Student: What is the target?

Tutor: It is a DUF3606 domain-containing protein from Sphingomonadaceae, possibly just one domain of it. The site combines a helical surface with nearby loops.

Student: The binder is a 119-residue nanobody, and both chains are numbered sequentially, without an antibody numbering scheme.

The target sequence is MQEVTPRPQEASPPIPADLKYVRCDRAWDAQYWTQRLGTCRQELERAIEQVGHNIGAVAAYLERHRDSAR

The starting binder is QVKLEESGGGLVQAGRSLRLSCAASEHISSFALMGWFRQAPGKERESVAVIGIGDGSTSYADSVKGRFTISRDNAKKTLYLQMNSLKPEDTAVYYCAAADRRNFEITSWGQGTQVTVSS

The two are predicted to dock like this:
């Protein structure tokens, strides 16, 4: 079995980098936030469109959408 | 600590395929997410493909949609990335990563495997 194992830079930053900023345009972030917030990608995209990227605003939107007046 | 080890990288001509493997030292059911990242020289590390371990849902970077497929084999404790229709722009070191179910933070990274796509 042949492997290529070049060593990466030691200090490469982890993803996601900002736990207050909700986004779903990167693959990891999309899965992270849908799993973390208990929603699907479509609902997450709708929340971001309506209230922006702040985690507090998105979480409030998702909660209000679930049980708030329509 | 769960160890992750990537394999399957190499030098390949554009238009060809490779399959990357990521072997975990423990069963992967303990993770919430697993995924593949890549980093090319002079660029930031970017997520390529991610799978939710519990529900099997997937997400892909736009640049690889339709060409790359993430999958897993729980019995073999292995994550896969099937890379079809490779392009020179796919040249990078590819890393496997896993996030814990409890806090969704990445707790394990592989060492990386080089993929080089020649034109």
């Amino acid at each position: 079995m042949q492997e290529v194992t070049p060593r990466p830079q030691e200090a490469s930053p982890p993803i996601p980098a900002d736990l207050k900023y909700v986004r779903c345009d990167r693959a990891w972030d999309a899965q992270y936030w849908t799993q973390r917030l208990g929603t699907c990608r479509q609902e997450l995209e709708r929340a971001i469109e309506q209230v922006g990227h702040n985690i507090g605003a998105v979480a409030a939107y998702l909660e209000r959408h679930r049980d708030s007046a329509r | 600590q769960v160890k992750l080890e990537e394999s399957g990288g190499g030098l390949v001509q554009a238009g060809r395929s490779l399959r990357l493997s990521c072997a975990a030292s423990e069963h992967i059911s303990s993770f919430a997410l697993m995924g593949w990242f890549r980093q090319a020289p002079g660029k930031e590390r970017e997520s390529v493909a991610v799978i939710g371990i519990g529900d099997g849902s997937t997400s892909y970077a736009d640049s690889v949609k339709g060409r790359f497929t993430i999958s897993r084999d729980n019995a073999k404790k292995t994550l896969y990335l099937q890379m079809n229709s490779l392009k020179p722009e796919d040249t990078a070191v590819y890393y496997c990563a896993a996030a814990d179910r409890r806090n969704f933070e990445i707790t394990s990274w592989g060492q990386g495997t080089q993929v080089t796509v020649s034109s």

How do they meet?

Tutor: Binder framework and CDR residues gather around the target's Trp28, while CDR2 hydrogen bonds to the target's Gln31, Gln35 and Arg41. The complexes are all models, so every binding outcome is a prediction rather than a measurement. Each variant is built on the reference, the best design so far, and compared with it.

Student: What does M34L do in the binder's CDR1?

Tutor: Predicted affinity is essentially unchanged, so the starting design remains the reference. The pose shifts, but leucine, like methionine, only grazes the target's Trp28. One medium-sized hydrophobic residue can apparently stand in for the other.

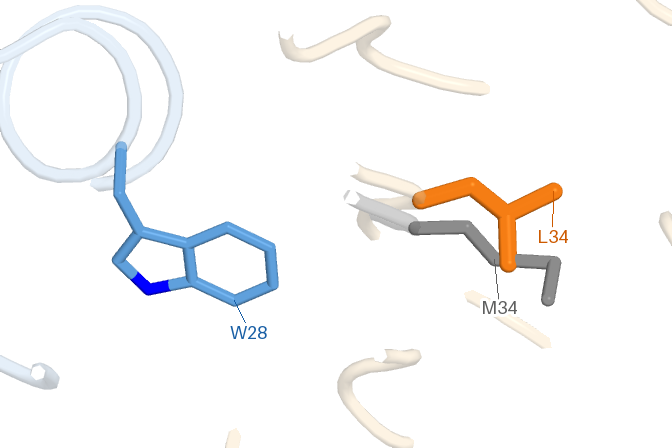
M34L beside the target's Trp28, with the old side chain gray, the new one orange and target residues blue. Dashes in these pictures mark polar contacts in a single prediction; the description keeps to bonds found in a majority of the models.

Student: And L33W/S59I, in CDR1 and CDR2?

Tutor: Computed binding goes down sharply, and the variant has no reliable pose. In the reference, Leu33 rests against the target's Trp28, Gln31, Tyr32 and Gln35. Ser59 touches the target's Ala27 and hydrogen bonds to its Gln31 and Arg41. Both replacements add bulk and isoleucine removes a hydroxyl, so either could be responsible.

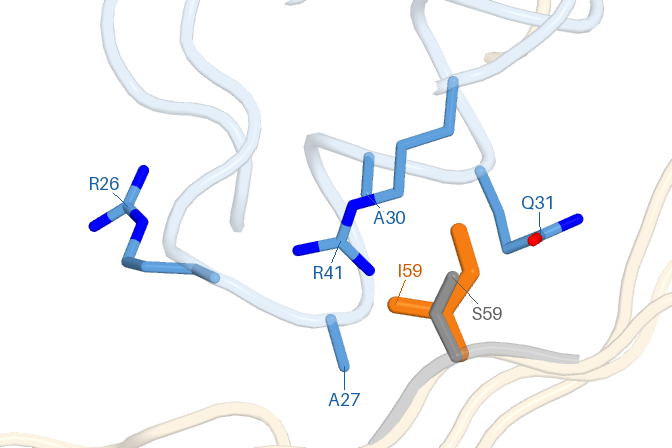
S59I laid onto the reference pose, near the target's Ala27, Gln31 and Arg41.

Student: What about S59M alone?

Tutor: It comes out far behind in the prediction, again without a trustworthy pose. Methionine cannot reproduce serine's hydrogen bonds to the target's Gln31 and Arg41, and its length may not fit this polar spot.

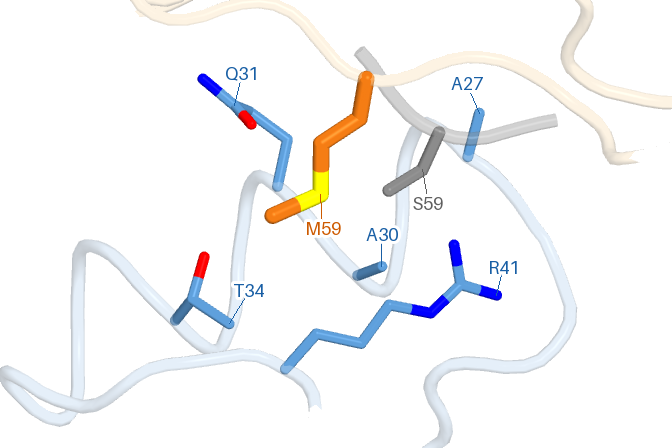
S59M among the target's Ala27, Ala30, Gln31, Thr34 and Arg41.

Student: How does D55P/I106L fare, in CDR2 and CDR3?

Tutor: The pair is predicted to be harmless but no help, and the reference stays. Pro55 lacks Asp55's hydrogen bond to the target's Gln35, and binder Ser57 loses its bond to Gln31. In a shifted pose, residue 106 moves from the target's Trp28 to its Ile15 and Tyr32, and binder Ala99 also reaches Tyr32. New packing may offset the lost bonds.

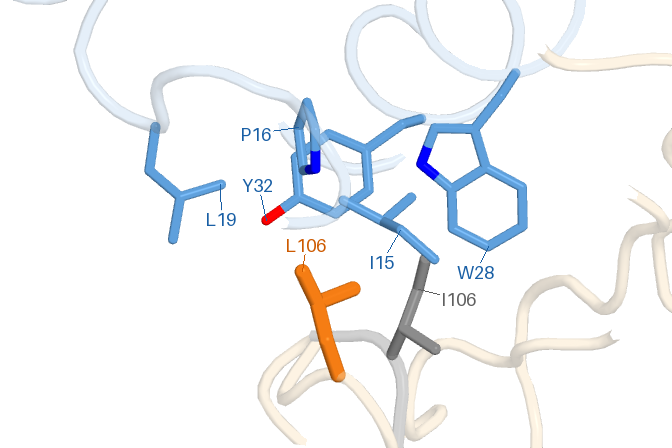
I106L with the target's Ile15, Leu19, Trp28 and Tyr32.

Student: What happens with G35F in CDR1?

Tutor: Predicted affinity decreases greatly, and no dependable pose emerges. The binder's Gly35 lies just within reach of the target's Trp28. Having no side chain, it probably leaves space that a phenyl ring would overfill.

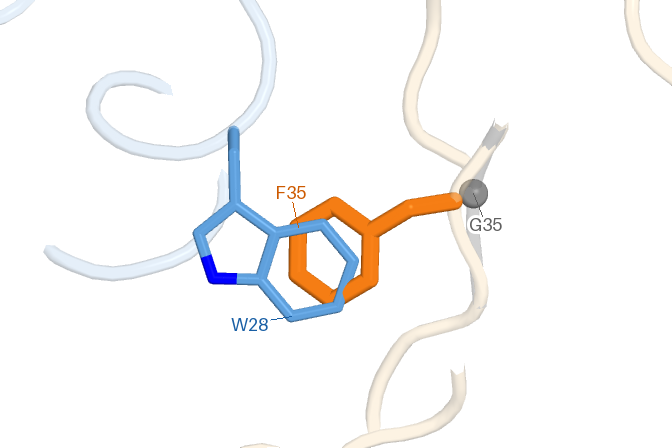
G35F overlaid on the reference pose beside the target's Trp28.

Student: And I106A in CDR3?

Tutor: Computed binding goes up, and this variant becomes the reference. Ile106 lies against the target's Trp28, whereas alanine makes no lasting contact. The pose shifts: binder Ala97 meets Trp28, Glu105 meets the target's Ile15, and the Gly52 backbone hydrogen bonds to the target's Gln31, although Leu33 leaves the target's Gln35. Removing bulk seems to let the rest of the binder settle better.

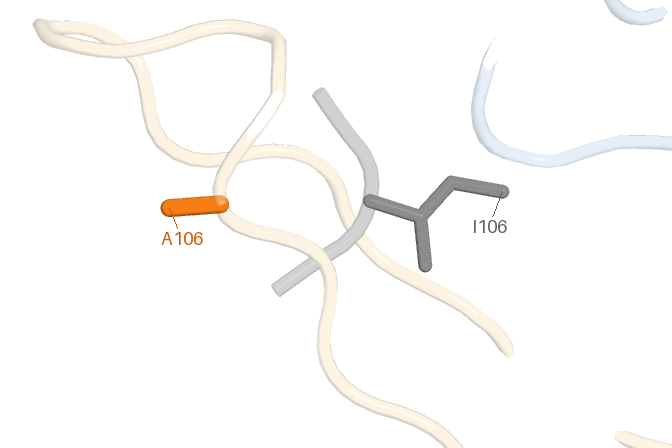
I106A with the earlier binder laid onto the variant's pose, and no target residue near enough to draw.

Student: With Ala106 in place, what does V50L/F104R do?

Tutor: It is predicted to be very harmful, leaving no credible pose. Val50 in CDR2 fits against the target's Ala27, Trp28 and Gln31, and Phe104 in CDR3 against its Tyr32, Gln35 and Arg36. Leucine could crowd the first patch, while arginine would bring positive charge near Arg36. The pair doesn't tell us which matters more.

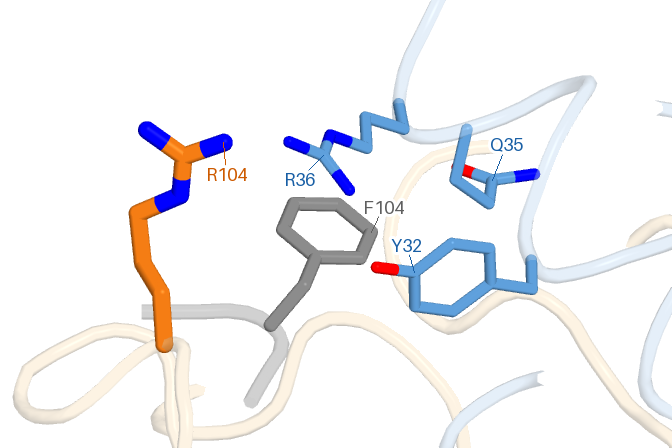
F104R placed on the reference pose by the target's Tyr32, Gln35 and Arg36.

Student: How about M34F/F104H?

Tutor: This variant falls far behind in the prediction, and its pose is uncertain too. Histidine offers the target's Tyr32, Gln35 and Arg36 a smaller, more polar ring than Phe104 does. Binder Met34 hardly reaches the target's Trp28, but a rigid ring there might disturb the nanobody's core. Neither substitution can be blamed alone.

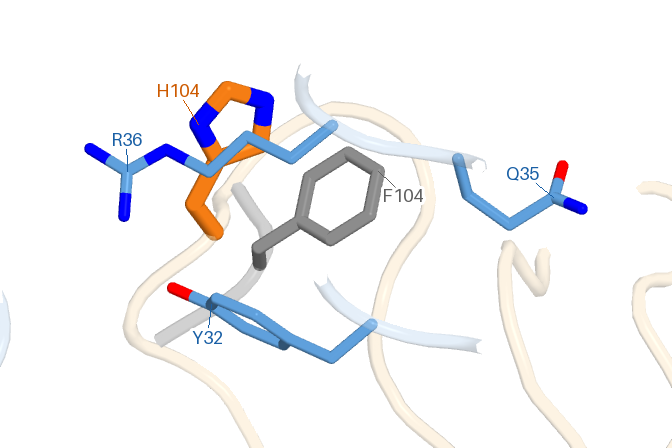
F104H superimposed on the reference pose with the target's Tyr32, Gln35 and Arg36.

Student: What does E105D do in CDR3?

Tutor: Predicted affinity drops steeply. Glu105 lies along the target's Ile15 and Leu19, while aspartate hydrogen bonds to the target's Tyr32 instead. The binder's Gly52 also loses its bond to the target's Gln31. The charge is the same, so glutamate's extra methylene probably matters for reach and packing.

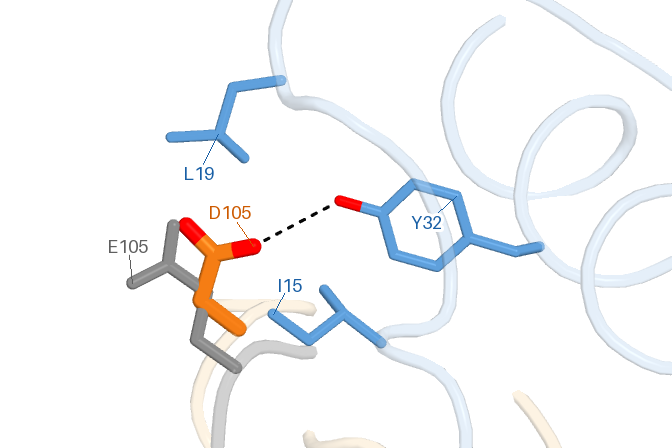
E105D near the target's Ile15, Leu19 and Tyr32.

Student: And T58P/E105D, which adds a CDR2 substitution?

Tutor: Computed binding again goes far down. Residue 58 only skims the target's Gln31 in either form, and Asp105 merely brushes its Leu19 and Tyr32. Binder Gly52, Asp55 and Ser57 lose their existing bonds to the target's Gln31 and Gln35. A new Ser57 backbone bond to Gln31 and contact between binder Trp109 and target Ser12 don't compensate. E105D alone already causes a large predicted loss, so proline's share is unclear.

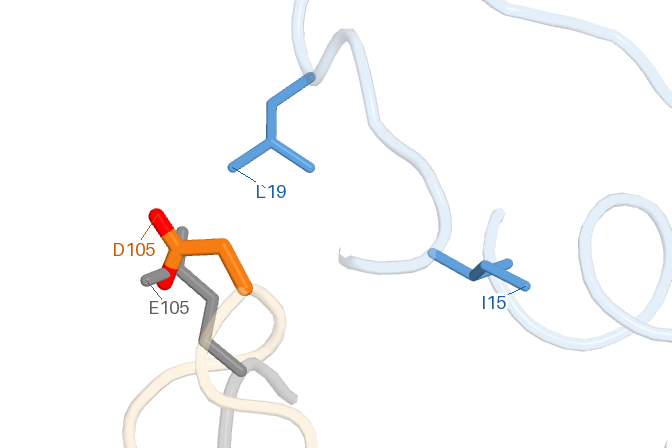
E105D beside the target's Ile15 and Leu19.

Student: What about T58P/T107G?

Tutor: The prediction puts it far behind. Thr107 in CDR3 rests on the target's Pro14, but glycine scarcely touches neighboring Pro13. Pro58 stays marginal to the target's Gln31, the pose shifts, and CDR2's hydrogen bonds change as in the previous variant. That shared pattern suggests proline distorts CDR2, though it is never tested alone.

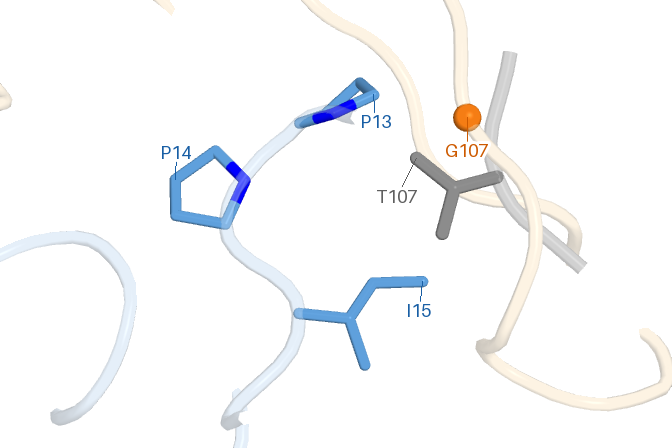
T107G by the target's Pro13, Pro14 and Ile15.

Student: How does S59D fare?

Tutor: Predicted affinity decreases. Aspartate keeps serine's contact with the target's Ala27 and its bond to Gln31, and forms a salt bridge with Arg41. Binder Glu105 gains a salt bridge to the target's Arg36, and Ser57 a backbone bond to Gln31. However, binder Ser47, Gly52 and Asp55 lose hydrogen bonds to the target's Ala27, Gln31 and Gln35, respectively. Accommodating the carboxylate seems to cost more than the charge pairs return.

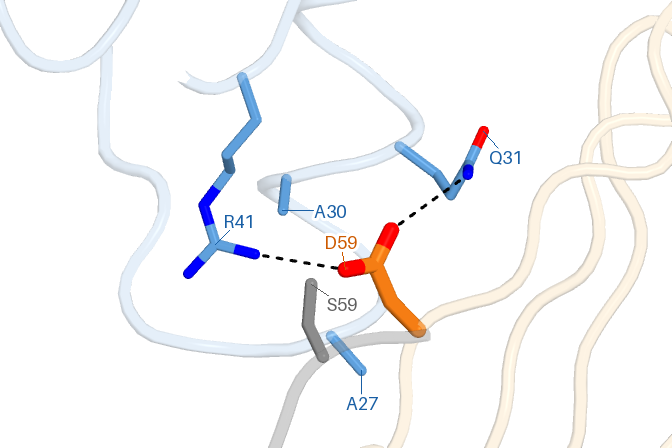
S59D with the target's Ala27, Ala30, Gln31 and Arg41.

Student: And D55S/S57T, both in CDR2?

Tutor: Together they are predicted to be strongly harmful. Thr57 keeps Ser57's bond to the target's Gln31 and adds a backbone one, but Ser55 lacks Asp55's bond to Gln35. Farther off, binder Phe104 leaves the target's Arg36 and Glu105 leaves its Ile15. D55P/I106L loses the Gln35 bond with no net predicted cost, so that loss alone may not explain the drop.

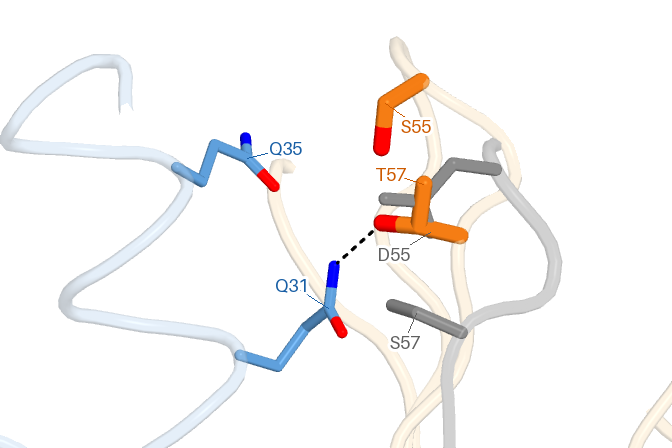
D55S/S57T facing the target's Gln31 and Gln35.

Student: What comes of G52Y/S57T?

Tutor: Computed binding goes down a long way, with no convincing pose. In the reference, both the Gly52 backbone and Ser57 hydrogen bond to the target's Gln31. Tyrosine may obstruct that close approach, but Thr57 is also in the previous variant and could contribute.

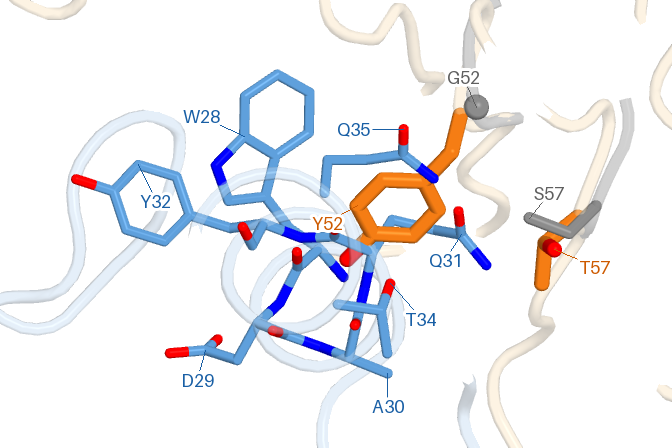
G52Y/S57T laid onto the reference pose, near the target's Trp28, Gln31, Tyr32 and Gln35.

Student: What about S59Y?

Tutor: It finishes far behind in the prediction and yields no reliable pose. Tyrosine has a hydroxyl, but holds it much farther out than serine does. The ring probably cannot fit where serine sits among the target's Ala27, Gln31 and Arg41.

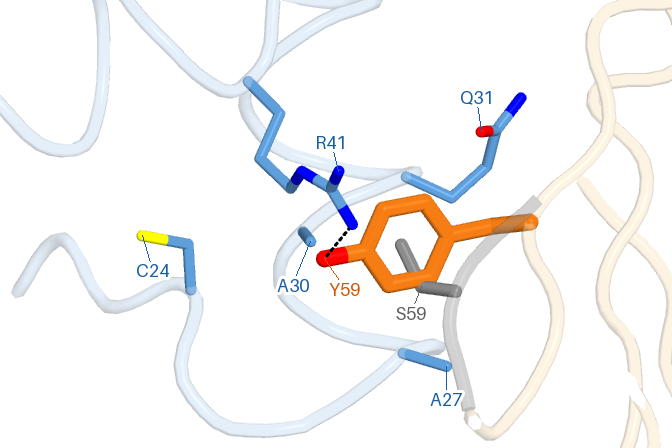
S59Y near the target's Cys24, Ala27, Gln31 and Arg41.

Student: And I28L/T107F, in CDR1 and CDR3?

Tutor: Predicted affinity increases, making this the reference. Binder residue 28 has no persistent target contact before or after. Where Thr107 touches the target's Pro14, Phe107 nestles against its Ile15, Trp28 and Tyr32, a hydrophobic patch suited to an aromatic ring. The ring is the likelier contributor, though neither substitution is tested alone.

Elsewhere, the binder's Phe104 backbone bonds to the target's Tyr32, Glu105 forms a salt bridge with its Arg36, and Trp109 meets its Ile15. Glu105 gives up Ile15, and Ser59 its bond to the target's Arg41.

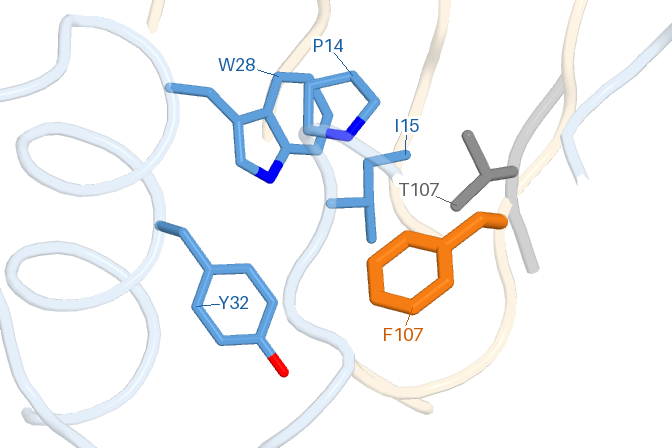
T107F with the target's Pro14, Ile15, Trp28 and Tyr32.

Student: From that reference, what does A98G/F107N do in CDR3?

Tutor: Computed binding plunges, and the pose cannot be trusted. Small, polar asparagine would poorly replace Phe107 against the target's Ile15, Trp28 and Tyr32. Ala98 has only a glancing contact with Trp28, but glycine could loosen the loop, so both may contribute.

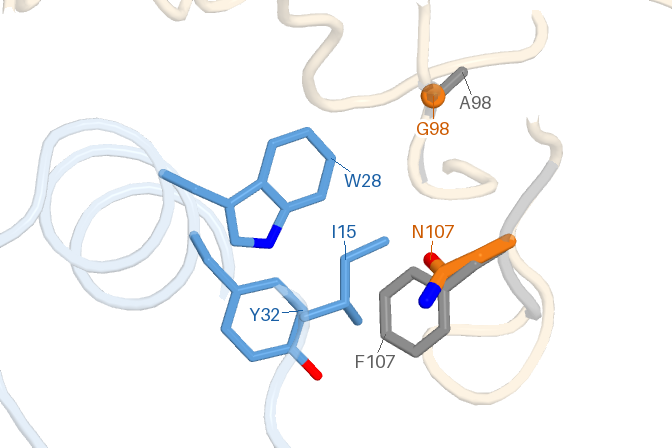
A98G/F107N overlaid on the reference pose by the target's Ile15, Trp28 and Tyr32.

Student: How does S59V do?

Tutor: It comes out behind in the prediction. Valine touches the target's Ala27 and Gln31 but cannot make serine's hydrogen bond to Gln31. The binder's Gly52 backbone also loses its bond to that glutamine, while the Ser57 backbone gains one. As with the other replacements here, serine's combination of small size and a hydroxyl seems hard to match.

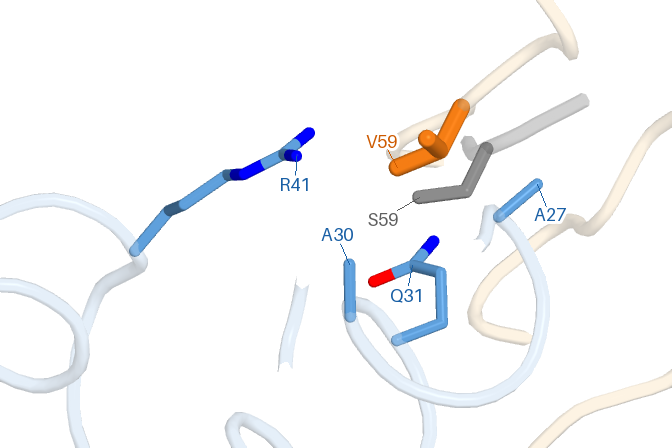
S59V beside the target's Ala27, Ala30, Gln31 and Arg41.

Student: Which design is best overall?

Tutor: The one carrying I28L/I106A/T107F. Its predicted affinity is far above the starting design's, with moderate confidence in the modeled interface.

Its sequence is QVKLEESGGGLVQAGRSLRLSCAASEHLSSFALMGWFRQAPGKERESVAVIGIGDGSTSYADSVKGRFTISRDNAKKTLYLQMNSLKPEDTAVYYCAAADRRNFEAFSWGQGTQVTVSS

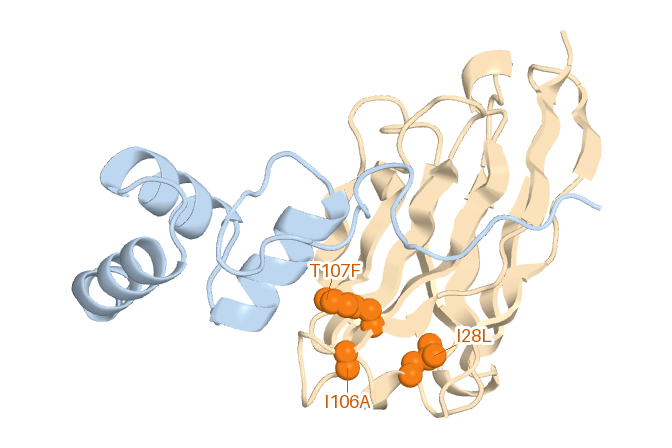
The whole final complex, with the target pale blue, the binder pale orange and side chains that differ from the start as orange spheres.

Student: So what does this target want from a binder?

Tutor: The predictions favor a close hydrophobic fit around the target's Trp28, supplied by binder Leu33, Phe37, Val50, Ala97, Ala99 and Phe107, with Ser47 bonding to the target backbone there. They favor a small side chain at binder position 106 and glycine at 35. Aromatic residues seem suited to 107, facing the target's Ile15, Trp28 and Tyr32, and to 104, along its Tyr32, Gln35 and Arg36, though that evidence comes from paired substitutions. At 105 they prefer glutamate, which reaches the target's Leu19 and Arg36.

Around the target's Gln31, they favor compact hydrogen-bonding partners: the binder's Gly52 backbone, Ser57 and especially Ser59, with Asp55 reaching the target's Gln35. They argue against bulk at binder positions 35 and 59, against shortening Glu105 and, less certainly, against proline at 58 or a large residue at 52. A new salt bridge or hydrogen bond is not enough for a predicted gain when the surrounding contacts give way.